User: A tryptophan on a helix stands out in this site on VacJ, from Geobacteraceae. How does the starting nanobody meet it?

Target: MLNRGLVIVSPKEPFRQWLLSLPEPIDVSLEEINEDRSAYLITEFEDDKHRDRVLTKSFKMIFEDQLVNWWTRNEDWPKKRDLPTFKKWFDLQFHSIVEDLVNDDLVDE

Starting nanobody: QLQLVESGGGLVQAGGSMRLSCAASRNIFDYALGWHRQAPGKQRELVAKITRKHASYADSVKGRFTISRDNTKNTVYLQMNSLKVEDTAVYYCAAYDVFGNAEYWGQGTQVTVSS

Structure prediction before any mutation:
């Protein structure tokens, strides 16, 4: 068992509306946006209170990763990227048990 | 200093297919990448653009061209099917900065479609 938690992040309607608002509008359904959801390794957590603290430390990086996946021009990113906005824009599924079934070291390629 | 090198251009008959490649000198994961083309006497135009999650196309090539990327090879591709004489151009690979401007360009590869 890894000494990490996991969060799966699913963009919601505010994210889709942002895509539509871009200078070159991206007109895709939420189903298409969520075809291959992102999973993030985060600090391990023991309960909901600890999980919320871990999220507070991680959400900015997650928000930016979701934005850059679709549109790399930072000027067009939403200006308000605080935690309440993050929670409105994304559905979050947390997992405290994470297993690595591969015998090799984890690398970021 | 990201360097881009296009390959795969040449002569092809109308209705034919061709695949262009753009090799990058370093990791392209965080870049938006694209293909532009310039026909003789015309302005350079965007053909296709790709980020990690989205690809978009000029109306004139939709359904015929496919942009793709292989991050492990630092390479971007343009698969061109059902080629028309009007697709004749020099094709350029580009990588975009955070302001949405094409910051890095390849030197181009000629595609000639004969009738």
């Amino acid at each position: 068992m890894l000494n990490r938690g996991l969060v799966i992040v699913s963009p919601k309607e505010p994210f889709r509306q942002w895509l539509l608002s871009l200078p070159e509008p991206i007109d895709v359904s939420l189903e298409e946006i969520n075809e291959d959801r992102s999973a993030y390794l985060i600090t391990e957590f023991e309960d909901d209170k600890h999980r919320d603290r871990v999220l507070t430390k991680s959400f900015k990086m997650i928000f930016e990763d979701q934005l850059v996946n679709w549109w790399t021009r930072n000027e067009d990113w939403p200006k308000k990227r605080d935690l309440p906005t993050f929670k409105k824009w994304f559905d979050l599924q947390f997992h405290s048990i994470v297993e690595d079934l591969v015998n090799d070291d984890l690398v970021d390629e | 200093q990201l360097q881009l090198v296009e390959s795969g251009g040449g002569l092809v008959q109308a209705g034919g297919s061709m695949r262009l490649s753009c090799a990058a000198s370093r990791n392209i994961f965080d870049y938006a990448l694209g293909w532009h083309r310039q026909a003789p006497g015309k302005q350079r135009e965007l053909v296709a653009k790709i980020t990690r999650k989205h690809a978009s196309y000029a109306d004139s090539v939709k359904g015929r061209f496919t942009i793709s990327r292989d991050n492990t090879k630092n390479t971007v591709y343009l698969q061109m099917n059902s080629l028309k004489v009007e697709d004749t151009a020099v094709y350029y690979c580009a990588a975009y900065d955070v302001f949405g401007n094409a910051e890095y360009w390849g030197q181009g590869t000629q595609v000639t479609v004969s009738s």

Model: The structures and outcomes here are all predictions, with no measured affinity behind them. Numbering runs sequentially along each chain, not by an antibody scheme.

That tryptophan is target W70, and binder T51, K53 and H54 of CDR2 lie against it. Binder R52 pairs with target D65. In CDR1, N27 hydrogen-bonds to the backbone of target E109 and A32 rests on target T72, while V98 in CDR3 makes a backbone hydrogen bond with target N74.

User: What does T51D/D97R/G100E do to the binder?

Model: It ranks far lower than the start, which remains the parent, the design each round builds on. Binder T51 hydrogen-bonds to the backbone of target N69 and W70, and aspartate may be a poor partner there. The variant has no reliable placement, though, and the two CDR3 charge changes could also contribute.

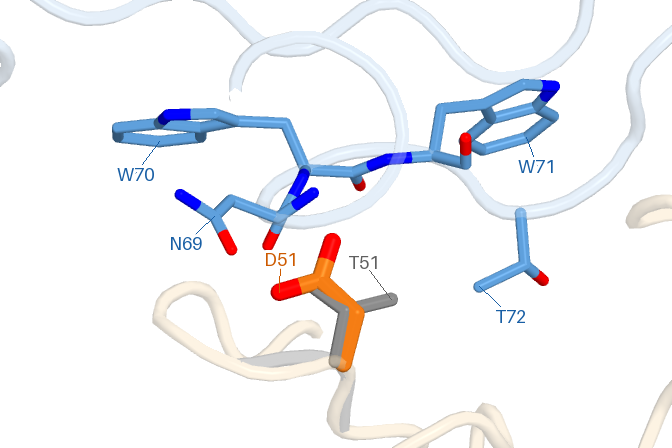
T51D overlaid on the parent's pose near target N69 and W70, with the old side chain gray, the new one orange and target residues blue. In every panel, a dashed line is a polar contact in that particular model; a bond that most other predictions lack is treated as absent in the text.

User: And A32N/T51Y/V98T?

Model: The calculation strongly disfavors it. Binder A32 and T51 are small residues sitting against target T72 and W70 respectively, so larger ones may not fit. No dependable complex emerges to confirm that.

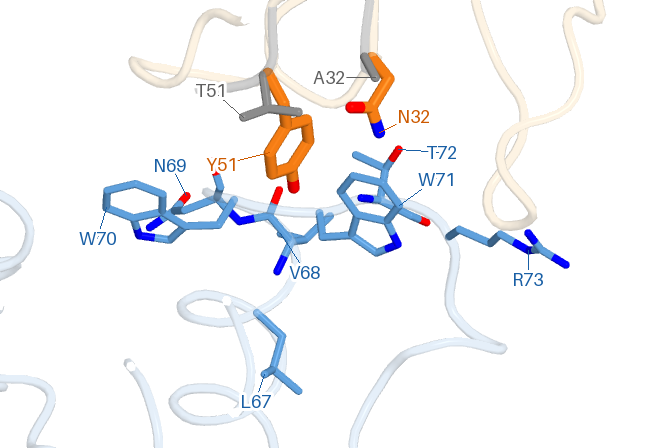
T51Y and A32N laid onto the parent's pose, beside target N69, W70 and T72.

User: How does A32G/H54Y/Y96E fare?

Model: It ranks about level, and the parent stays. Tyrosine at binder 54 covers target I26 and W70 as histidine does. E96 adds a hydrogen bond to target T72 and a salt bridge to R73, and binder K49 and K53 pair with target E24 and D36. However, G32 only grazes T72, and binder V98 loses its bond to N74 while gaining contact with V68. Gains and losses may cancel.

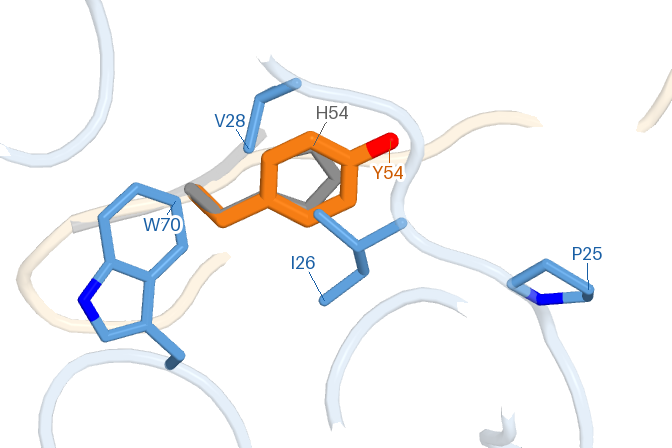
H54Y beside target I26 and W70.

User: What about V98A alone?

Model: Predicted binding is essentially unchanged, and the change is not kept. The bond to target N74 runs from backbone to backbone, so alanine makes it just as valine does.

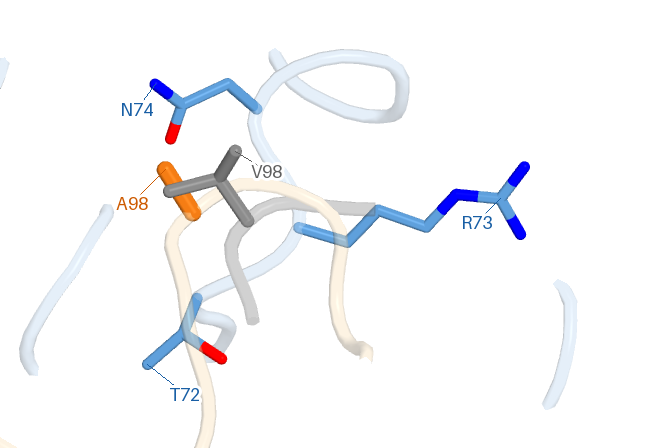
V98A with target T72, R73 and N74.

User: What happens with R52Y?

Model: By the model, it is much less likely to bind. Binder R52 forms a salt bridge with target D65 and both lies against and hydrogen-bonds to N69. Tyrosine lacks the charge and flexible reach, and the variant finds no convincing position. As a lone change, it points to the arginine side chain as an anchor.

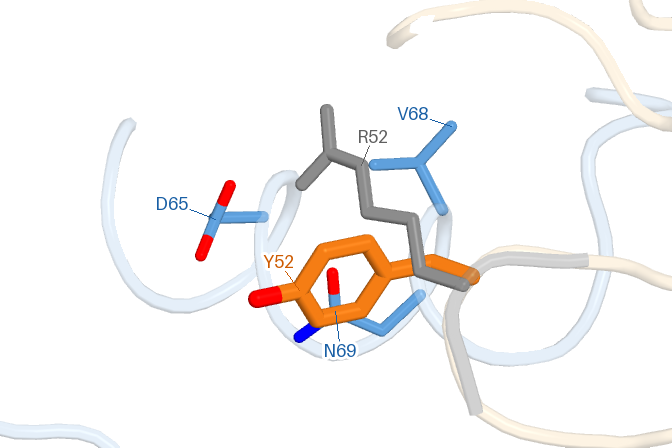
R52Y superimposed on the parent's pose, near target D65, V68 and N69.

User: And A32Y/T51S/F99Y/G100K?

Model: It is far inferior by the score, and its binding geometry is uncertain. Serine keeps the hydroxyl of binder T51 but drops a methyl group near target W70, while tyrosine at binder 32 may crowd target T72. Binder F99 and G100 only brush target R73 in the parent, but their changes cannot be ruled out.

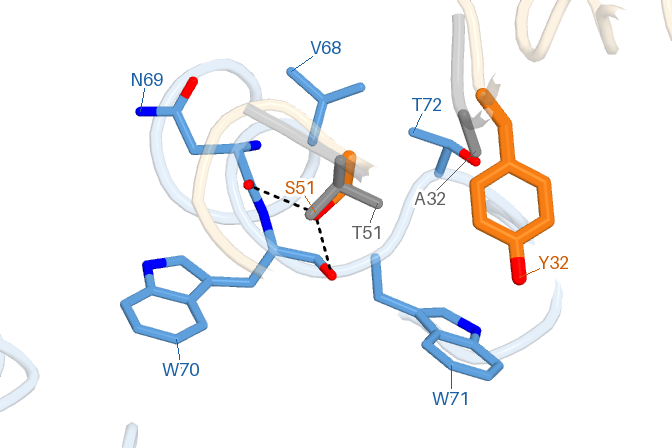
T51S and A32Y with target N69, W70 and T72.

User: What of N27S/D30S/Y31W/A32D, all in CDR1?

Model: Predicted binding is much weaker. Shortening binder N27 could break its bond to the backbone of target E109, and A32D puts a charge where a methyl group meets target T72. Both are inferences, since the variant cannot be placed with confidence.

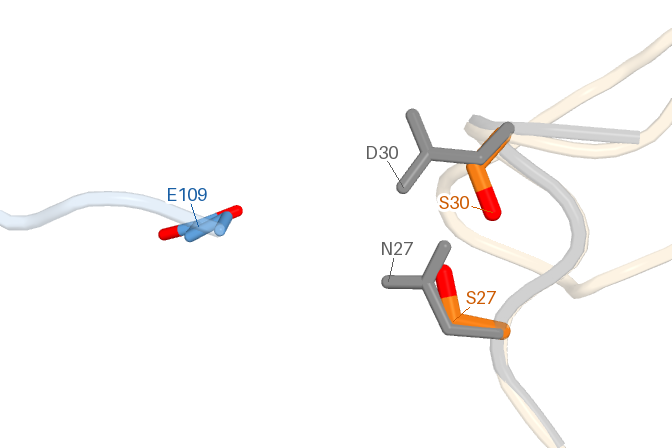
D30S and N27S overlaid on the parent's pose, with target E109.

User: How about Y31V?

Model: It ranks higher and becomes the parent. Binder Y31 has no lasting contact with the target, and valine just skims T72, but neighboring binder D30 now settles against target V68. The benefit may be indirect, with the smaller side chain letting CDR1 sit differently.

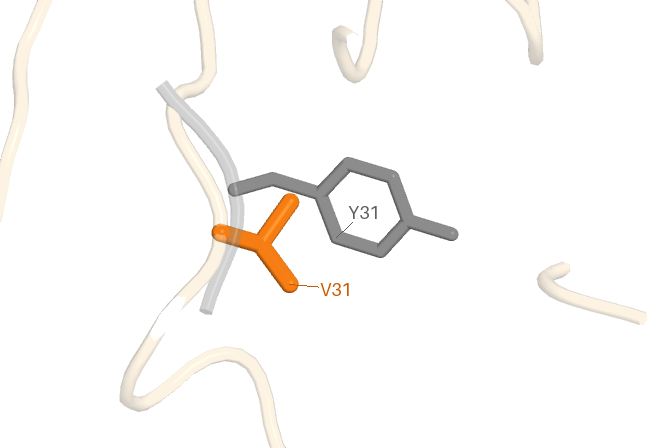
Y31V, with no target residue near enough to draw.

User: What comes of A32G/Y96E/V98A/G100E?

Model: The calculation strongly favors it, and all four changes carry forward. Binder E96 hydrogen-bonds to target T72 and forms a salt bridge with R73, where tyrosine makes no steady contact. A98 bonds backbone to backbone with T72, still bonds to N74, and nestles against T72 and W77. Binder F99 gains packing against target E64 and V68, and binder K49 pairs with target E24. G32 hardly reaches T72, and E100 has no consistent partner.

Three of these changes appear in earlier level rounds, so none earns the credit alone. Perhaps small residues at 32 and 98 together let CDR3 lie closer.

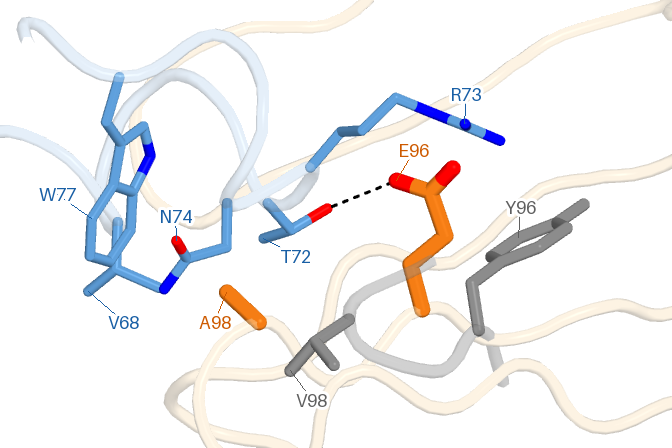
V98A and Y96E among target T72, R73, N74 and W77.

User: And F29Y/A55I/N101D on that parent?

Model: Predicted binding is stronger, making this the new parent. Binder positions 29 and 55 have no steady target contact before or after, and D101 only grazes target N74. Elsewhere, binder K53 gains a salt bridge to target D36, K49 loses its bridge to target E24, and binder D30 leaves both target V68 and the like-charged D65. Relief of that repulsion may help, but the contacts single out no one change.

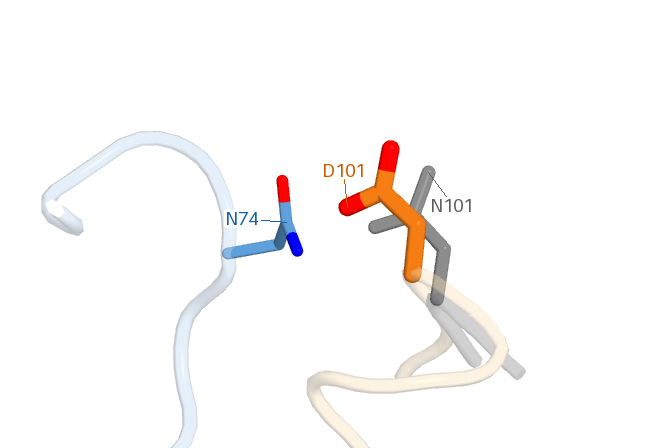
N101D beside target N74.

User: What does T51Y/K53N/E96T give?

Model: It ranks far below the parent, with no trustworthy bound arrangement. Asparagine cannot reproduce the salt bridge from binder K53 to target D36, and threonine at 96 lacks glutamate's reach toward target T72 and R73. Tyrosine again brings bulk to binder 51. Any of these could be responsible.

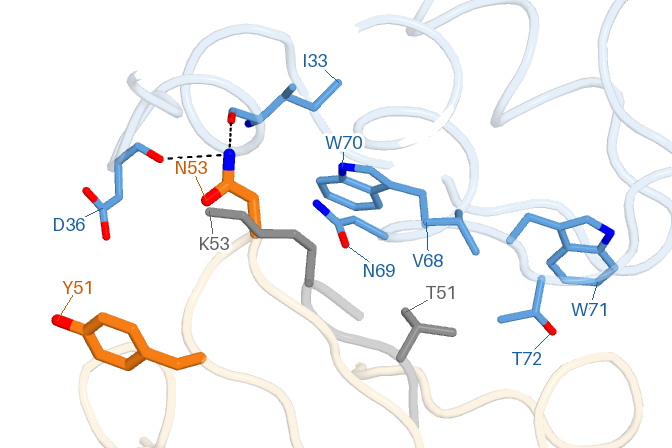
K53N and T51Y with target D36, N69 and W70.

User: And K49N/T51Y/E96D/D97N?

Model: The model makes this one far less likely to bind and leaves its placement unresolved. Binder K49 and D97 touch the target only lightly, so suspicion falls more on the ring at 51 and on the shorter acid at 96, which may miss target T72.

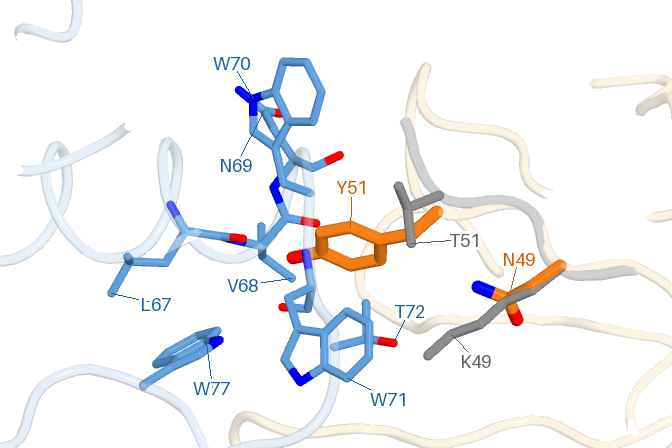
T51Y and K49N laid onto the parent's pose, near target W70, W71 and T72.

User: How does T51Q/E96Q/A98N do?

Model: It is heavily disfavored by the calculation. The changes lengthen binder 51, neutralize 96 beside the positive target R73, and put a polar amide where A98 meets target W77. Each is a plausible cost, with no reliable complex to tell them apart.

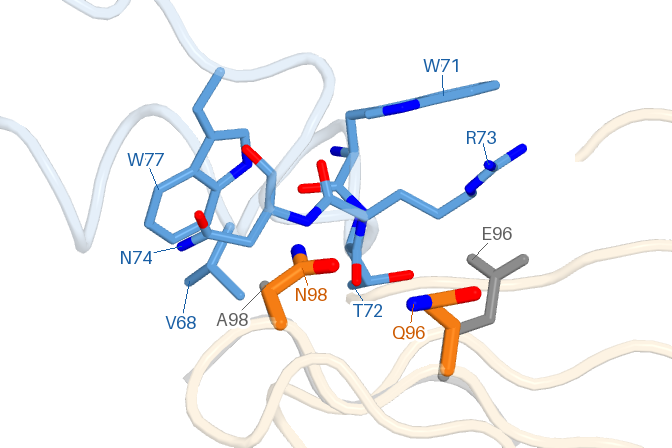
A98N and E96Q superimposed on the parent's pose, by target T72, R73 and W77.

User: What about T51L by itself?

Model: Predicted binding is far weaker. Leucine touches target N69, W70, W71 and T72, but it has no hydroxyl to make threonine's hydrogen bonds to the target backbone. Binder E96 also loses packing against T72, and A98 against N74. Broader nonpolar contact apparently cannot replace a small, well-placed polar group.

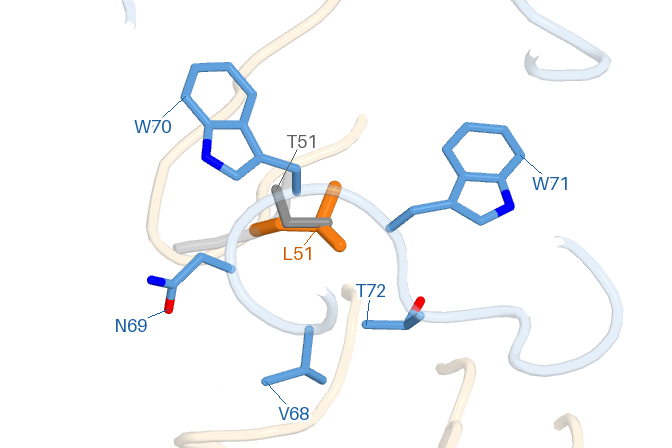
T51L against target N69, W70, W71 and T72.

User: And K49H/H54E/A98Y?

Model: By the score, it is far inferior. H54E puts a charge against the largely nonpolar target I26 and W70, and tyrosine probably overfills the space binder A98 occupies by T72 and W77. With no settled pose, neither effect can be separated from K49H.

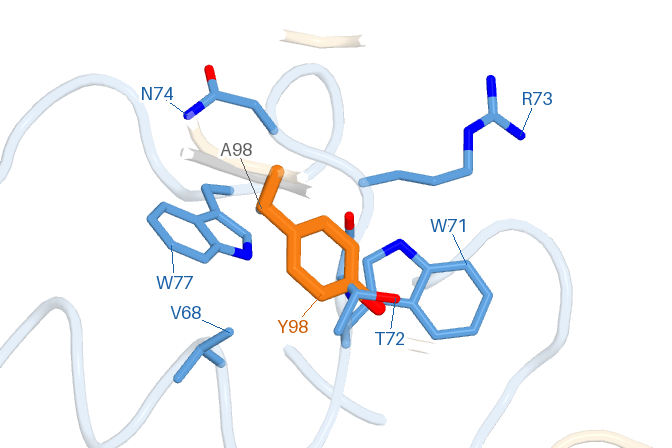
A98Y overlaid on the parent's pose, near target T72, N74 and W77.

User: What follows from D97E/A98V/F99L/D101E?

Model: It ranks much lower, and its position on the target is unclear. Valine may undo the close fit of binder A98, while leucine offers less surface than F99 spreads across target E64, V68 and W77. The two lengthened acids keep their charge at lightly touching positions, though they could alter the loop.

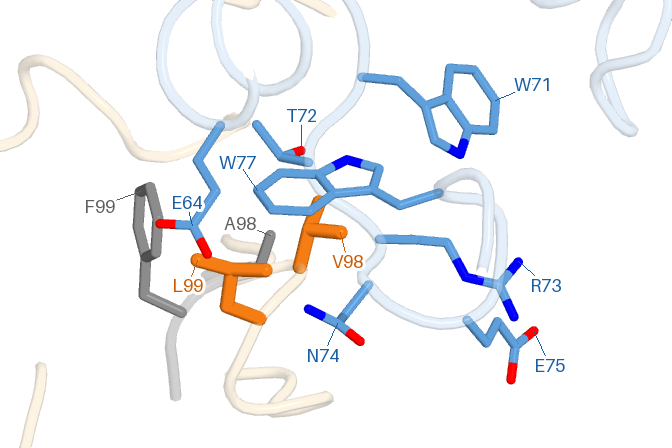
A98V and F99L laid onto the parent's pose, with target E64, N74 and W77.

User: How about G32A/E96Y/A98V?

Model: It is much less likely to bind, by the model, and has no dependable pose. Restoring these starting residues removes the glutamate that bonds to target T72 and adds bulk near T72 and W77. That suggests binder G32, E96 and A98 matter as a group, and that the retained E100 is not enough.

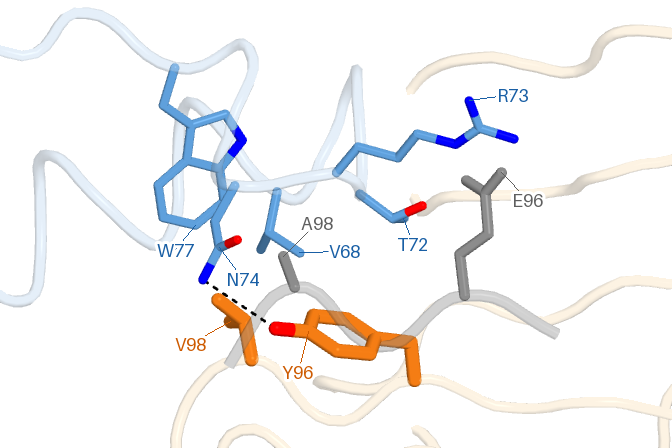
A98V and E96Y superimposed on the parent's pose, beside target T72, R73 and W77.

User: And G32L/H54M/D101Q?

Model: The calculation disfavors it by a wide margin. Binder L32 lies against target W71 and T72, M54 still covers I26 and W70, and Q101 bonds to the backbone of T72 and N74. Binder K49 also regains target E24. But binder E96 loses its hold on T72, K53 loses its bridge to target D36, and binder D30 returns to target V68 and the like-charged D65. The new contacts seem to displace more valuable ones.

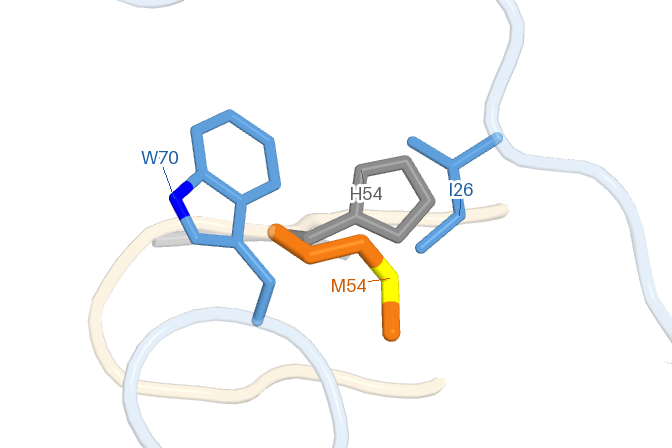
H54M beside target I26 and W70.

User: Which design comes out best, and what does this target want?

Model: The best is F29Y/Y31V/A32G/A55I/Y96E/V98A/G100E/N101D, which ranks far above the start and has a confidently predicted interface.

Its sequence: QLQLVESGGGLVQAGGSMRLSCAASRNIYDVGLGWHRQAPGKQRELVAKITRKHISYADSVKGRFTISRDNTKNTVYLQMNSLKVEDTAVYYCAAEDAFEDAEYWGQGTQVTVSS

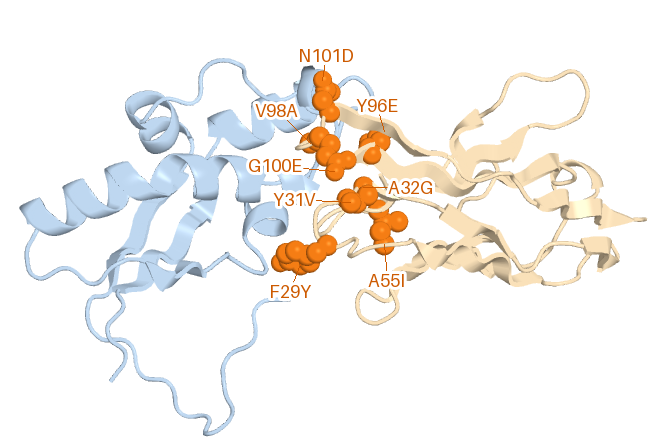
The whole final complex, with the target pale blue, the binder pale orange and side chains that differ from the start as orange spheres.

The predictions favor a binder that grips target N69 and W70 with CDR2 and the adjoining loop with CDR3. In CDR2, single changes give the clearest evidence: threonine at 51 to hydrogen-bond to the target backbone, and arginine at 52 for target D65 and N69. The contacts also support lysine at 53 for target D36 and a ring at 54 against target I26 and W70.

In CDR3, they favor a combination: glutamate at 96 by target T72 and R73, a small alanine at 98 whose backbone bonds to T72 and N74, and phenylalanine at 99 over E64, V68 and W77. In CDR1, valine is preferred to tyrosine at 31, and glycine at 32 accompanies the CDR3 set.

The predictions argue against replacing binder T51 or R52 and, less directly, against bulk at 32 or 98, an acid at 54, or negative charge near target D65. Extra contact is not favored when it costs the existing hydrogen bonds around target N69, W70 and T72.